# Changing an antibody Fv against glutaredoxin

The target is a bacterial glutaredoxin: MKKITIYSTRICPYCVRAKNFFNKKNLEYTEIMIDRDPEQMREMMEKSGRQSVPQIFIGDYHVGGFDDLIEYDMDGKLEGLLG

The starting Fv, numbered sequentially along each chain: VH: QVQLVQSGAEVKKPGSSVKVSCKASGGTSSNYFVGWVRQAPGQGLEWVGSVFPIDDFKNYARKFQGRVTITADKSSNIAYMELTSLRFEDTAVYYCARVEFNEDPYDDDIDDDDRIVWGQGTTVTVSS VL: QSALTQPPSASGSPGQSVTISCTGTYNDIGFGDYVSWYQQHAGKVPKLMIFEASKRPSGVPDRFSGSKSGNTASLTVSGLQAEDEADYYCSSIDFFNPLYVFGGGTKLTVL

Every structure and binding outcome here is a computed prediction, not a measurement.

## VL G30A, F95Y and F96M

VL Gly30 grazes the target's Gln51, while VL Phe95 rests on Thr9 and Phe96 on Met41. Does changing all three cost us any predicted binding?

No, it gains binding, and this becomes the working design. Ala30 makes no lasting contact, but Tyr95 adds the target's Val53. Met96 lies along Arg36, Asp37, Pro38 and Met41, with a backbone hydrogen bond to Arg36. Flexible methionine may fit here better than a ring, though no change is isolated.

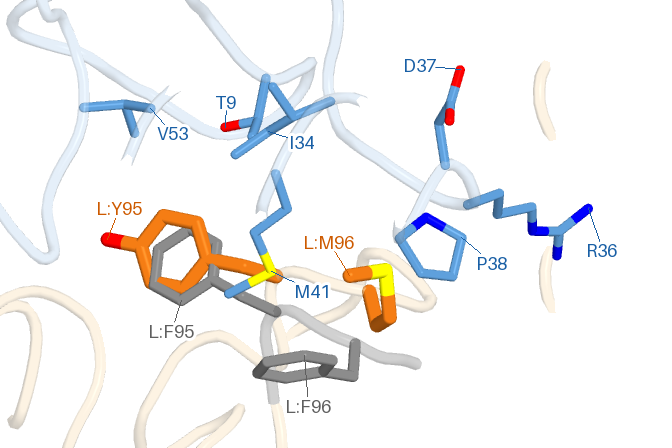
VL F96M and F95Y near the target's Thr9, Arg36, Met41 and Val53, with old side chains gray, new ones orange and target residues blue. The close-ups each come from a single predicted structure, whose polar contacts are dashed; only those that persist from model to model count as bonds in the text.

## VH F33L and VL Y95F

VH Phe33 touches the target's Ile11, and VL Tyr95 covers Thr9 and Val53. Is this variant predicted to bind worse than the working design?

No, they're comparable, so neither change is kept. Both replacements hold the same partners, suggesting that nonpolar contact matters more here than the larger ring at 33 or the hydroxyl at 95.

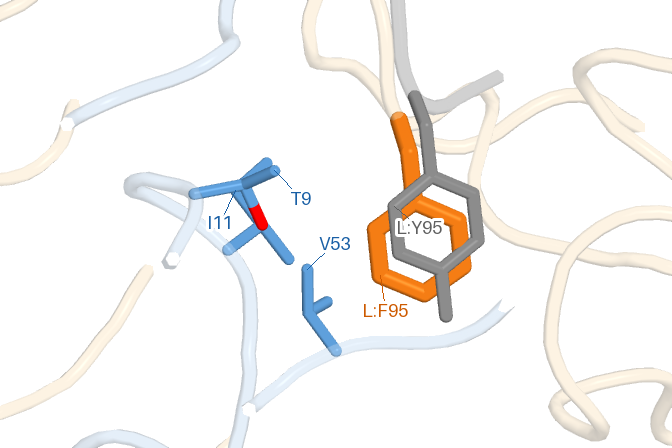
VL Y95F beside the target's Thr9, Ile11 and Val53.

## VH N102Y and VL Y34W

VH Asn102 lies against the target's Arg17, and VL Tyr34 against Pro13. Is the bulkier variant expected to bind more tightly?

No, predicted binding is weaker, and we discard it. The Fv cannot be placed reliably, so crowding is only a guess.

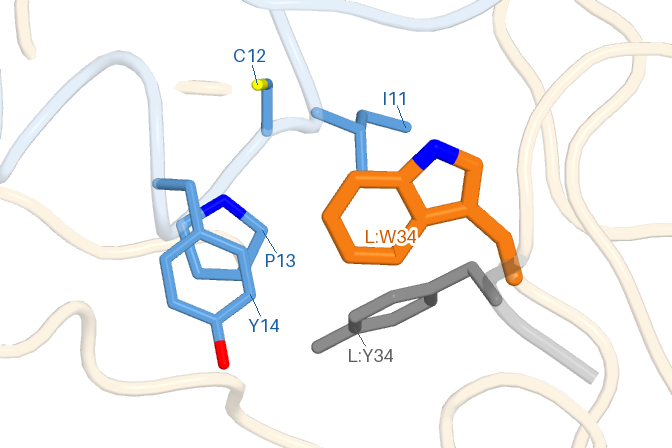
VL Y34W with the target's Ile11, Cys12, Pro13 and Tyr14.

## VL Y26L and A30G

VL Tyr26 touches the target's Met41 and Met45 and hydrogen-bonds to Gln51, while VL Ala30 has no regular partner. True or false: this variant would outperform the working design in predicted binding.

True, and we carry it forward. Leu26 only brushes Met45 and Gln51, but the backbone of Gly30 now hydrogen-bonds to Gln51. Glycine lacked that bond alongside Tyr26, so the two smaller residues together may let the loop settle.

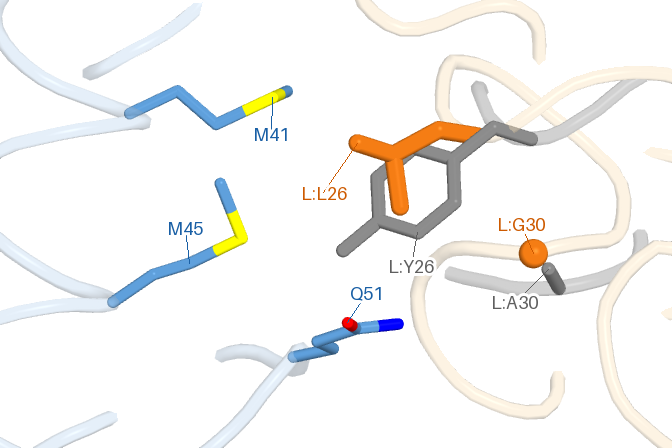
VL Y26L and A30G near the target's Met41, Met45 and Gln51.

## VH P105L, VL F31L and VL M96N

VH Pro105 nestles among the target's Asn20, Phe21, Lys24 and Phe66. VL Phe31 spans Ile34, Met41, Met44, Met45 and Gln51 through Val53, and VL Met96 follows Arg36 through Pro38 and Met41. Do these changes cost predicted binding?

Yes, a great deal, and we reject them. No dependable arrangement emerges. Disturbing three well-packed residues probably removes too much, but we cannot apportion the blame.

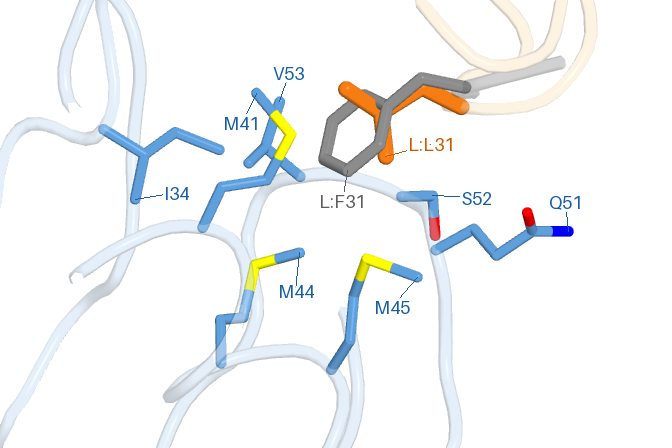
VL F31L among target residues including Ile34, Met44, Gln51 and Val53.

## VL E52S and L99T

VL Glu52 leans on the target's Tyr14, and VL Leu99 just reaches Ile11. Is the variant worse in the prediction?

Yes, far worse, so the working design stands. Neither Ser52 nor Thr99 keeps a stable contact. Serine is probably too short to reach Tyr14, and threonine offers Ile11 less nonpolar surface.

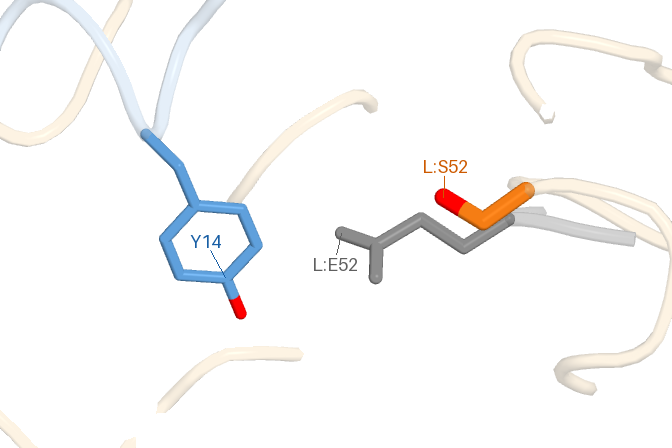
VL E52S beside the target's Tyr14.

## VH P105D and Y106S

VH Pro105 fills its patch around the target's Phe21 and Phe66, and VH Tyr106 also lies on Phe21. Does the more polar variant bind more tightly in the model?

No, binding is weaker, and we drop it. Asp105 forms a salt bridge with the target's Lys24, but Ser106 loses contact. An exposed charge pair apparently cannot repay the lost packing on aromatic rings.

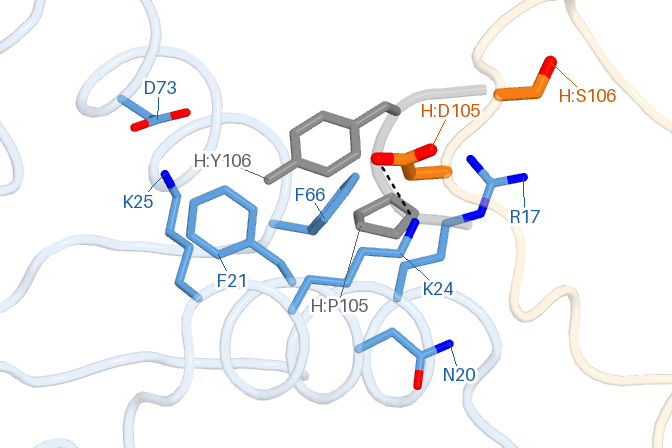
VH P105D and Y106S near the target's Asn20, Phe21, Lys24 and Phe66.

## VL L26H and I93L

VL Leu26 skims the target's Met45 and Gln51, and VL Ile93 sits against Ile11. True or false: this variant is predicted to beat the working design.

False, it falls far short and is set aside. His26 has no consistent partner, while Leu93 still meets Ile11 and neighboring contacts rearrange. The contacts do not explain so large a loss.

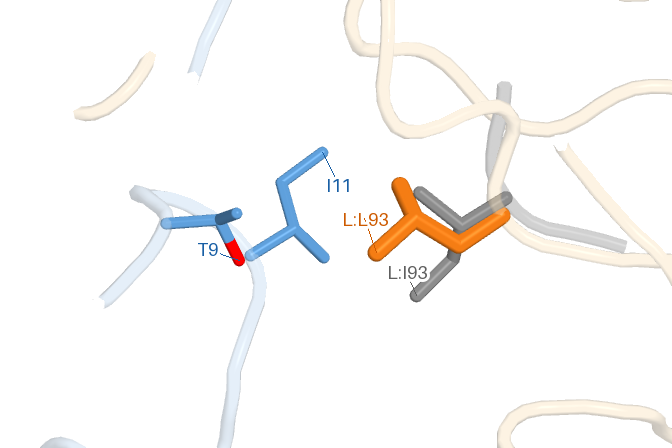
VL I93L beside the target's Thr9 and Ile11.

## VH D114W and VL Y95N

VH Asp114 has no firm target contact. VL Tyr95 touches the target's Thr9 and Met41, and its backbone bonds to Arg36. Does this pair cost predicted binding?

Yes, binding is lost, and we keep neither. Trp114 reaches the target's Pro13, but VL Tyr34 leaves it, and Asn95 merely grazes Thr9, Asp35 and Arg36. Tryptophan may only displace an existing contact, while asparagine cannot cover what a ring did.

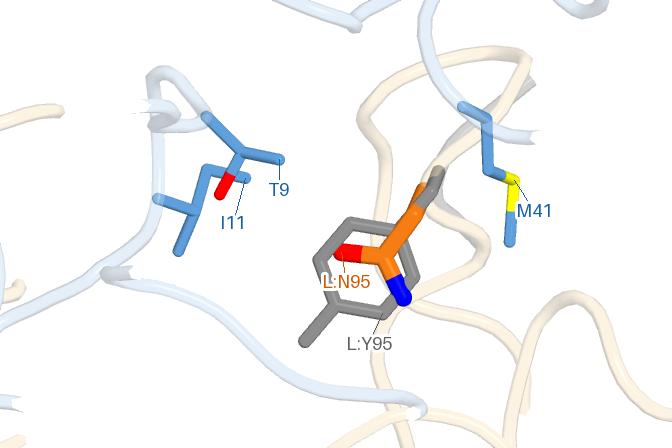
VL Y95N near the target's Thr9, Ile11 and Met41.

## VH P105F and VL G32L

VH Pro105 occupies the target's Phe21 patch, and VL Gly32 makes a backbone-to-backbone hydrogen bond with Gln51. Is the variant a worse binder by prediction?

Yes, much worse, and it is discarded. Phe105 keeps proline's partners, although VH Glu103 loses its backbone bond to the target's Asn20. Leu32 touches Ser52 but gives up the Gln51 bond. Both loops may depend on the distinctive backbone geometry of proline and glycine.

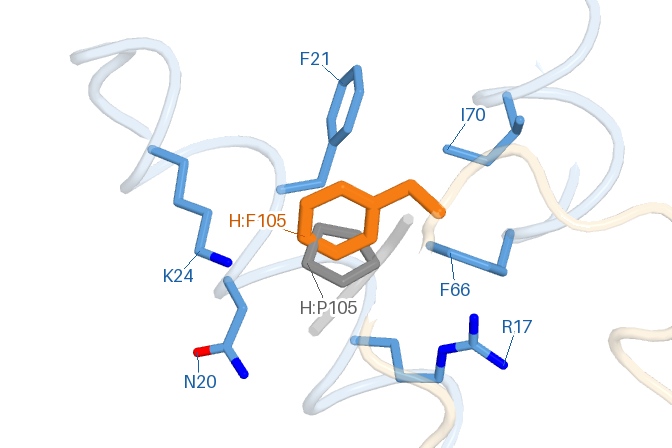
VH P105F among the target's Asn20, Phe21, Lys24 and Phe66.

## VH D113K and VL G32A

VH Asp113 forms a salt bridge with the target's Arg17, and VL Gly32 bonds to Gln51. Should we expect this variant to bind more tightly?

No, it is predicted to be weaker, and we move on without it. Both interactions vanish. Lysine brings positive charge toward an arginine, and even a methyl group at 32 may block the backbone's approach.

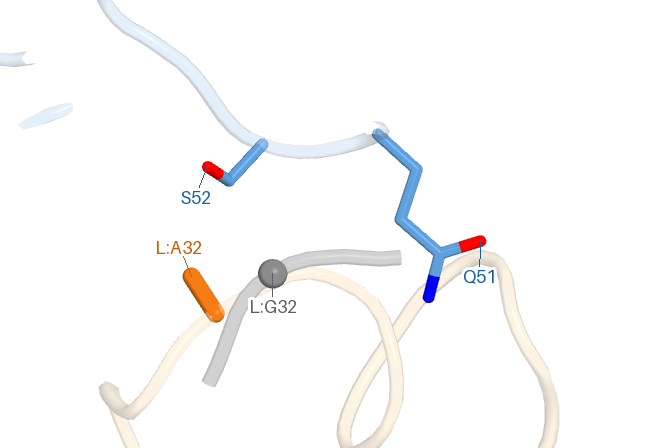
VL G32A beside the target's Gln51 and Ser52.

## VH N59Q and VL M96Q

VH Asn59 hydrogen-bonds to the target's Arg36, and VL Met96 runs along Arg36, Asp37, Pro38 and Met41. True or false: this variant would come out ahead in predicted binding.

False, it underperforms and is not kept. Gln59 hardly reaches Arg36. Gln96 retains Met41 and hydrogen-bonds to the backbones of Ile34 and Arg36, but loses Asp37 and Pro38. Polar bonds may be poor compensation for methionine's packing.

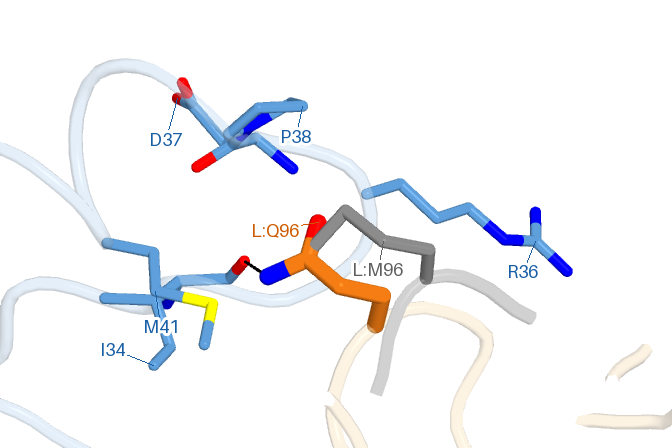
VL M96Q near the target's Ile34, Arg36, Pro38 and Met41.

## VH F33L and VL N97L

VH Phe33 now only brushes the target's Ile11, as VL Asn97 does Arg36. Do two leucines cost us any predicted binding?

No, binding improves, and both join the working design. Leu33 packs against Ile11, and the backbone of Leu97 hydrogen-bonds to Arg36. F33L was part of an earlier tie, which hints at a role for Leu97, but the surroundings have changed since.

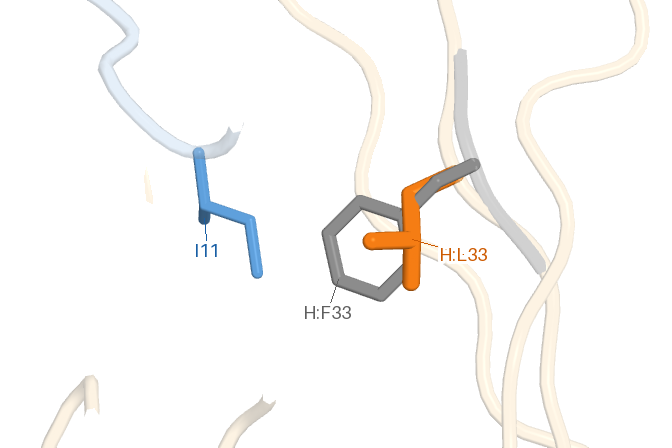
VH F33L beside the target's Ile11.

## VL Y34E and Y95F

VL Tyr34 covers the target's Pro13 and Tyr14. VL Tyr95 rests on Thr9, its backbone bonded to Arg36. Is this variant predicted to be worse?

No, it's better, and we adopt it. Glu34 keeps only Pro13, and Phe95 trades the Arg36 bond for packing on Val53. Elsewhere, VH Asn31 meets the target's Val16 and the VH Asp104 backbone bonds to Arg17. The Fv may be seated slightly differently, but neither change earns the credit alone.

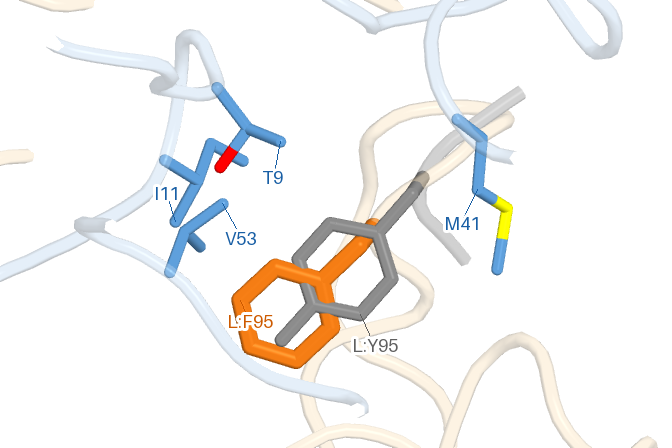
VL Y95F near the target's Thr9, Ile11, Met41 and Val53.

## VH F52L, VL N27S and VL G32S

VH Phe52 lies over the target's Arg10 and Ile11, VL Asn27 grazes Met41, and VL Gly32 bonds to Gln51. Is tighter binding predicted?

No, it is far weaker, and the working design stays. Leu52 scarcely reaches its partners, and neither serine holds a contact. Losing the ring's broad face and the glycine's bond could both contribute.

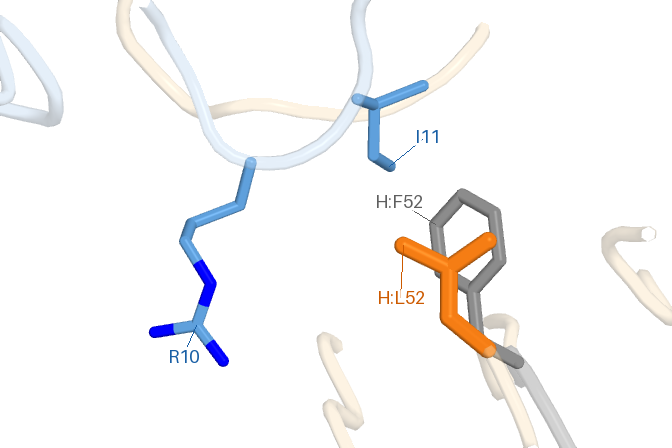
VH F52L beside the target's Arg10 and Ile11.

## What does this target want?

The best design carries VH F33L and VL Y26L, Y34E, F96M and N97L. It is predicted to bind far better than the start, with a confidently modelled interface.

Its sequence: VH: QVQLVQSGAEVKKPGSSVKVSCKASGGTSSNYLVGWVRQAPGQGLEWVGSVFPIDDFKNYARKFQGRVTITADKSSNIAYMELTSLRFEDTAVYYCARVEFNEDPYDDDIDDDDRIVWGQGTTVTVSS VL: QSALTQPPSASGSPGQSVTISCTGTLNDIGFGDEVSWYQQHAGKVPKLMIFEASKRPSGVPDRFSGSKSGNTASLTVSGLQAEDEADYYCSSIDFMLPLYVFGGGTKLTVL

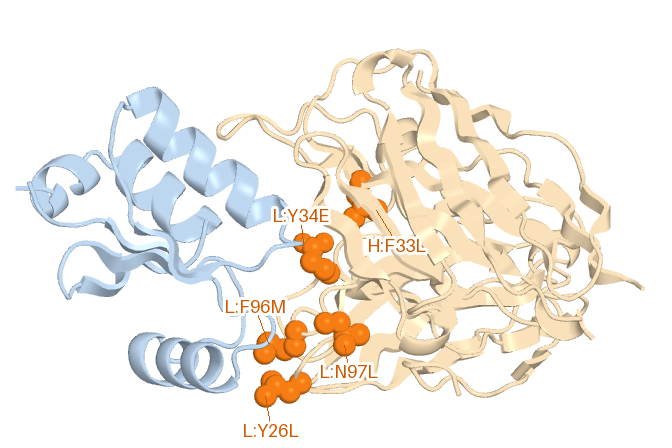
The final complex, with the target pale blue, the binder pale orange and side chains that differ from the start as orange spheres.

The predictions favor nonpolar cover for the target's Thr9 through Pro13, supplied by VH Leu33, Phe52 and Phe101 and by VL Ile93 and a ring at VL 95. They favor aromatic VL Phe31 against the patch around Met44 and Val53, flexible VL Met96 along Arg36 to Met41, and VH Pro105 and Tyr106 on Phe21. Glycines at VL 30 and 32 bring the backbone to Gln51, while acidic VH Asp55 and VL Glu52 meet Arg10 and Tyr14.

They disfavor replacing VL Gly32 or VH Pro105, shortening VL Glu52, putting positive charge near the target's Arg17, and trading broad packing for isolated polar bonds. Because every step combines changes, these preferences remain inferences.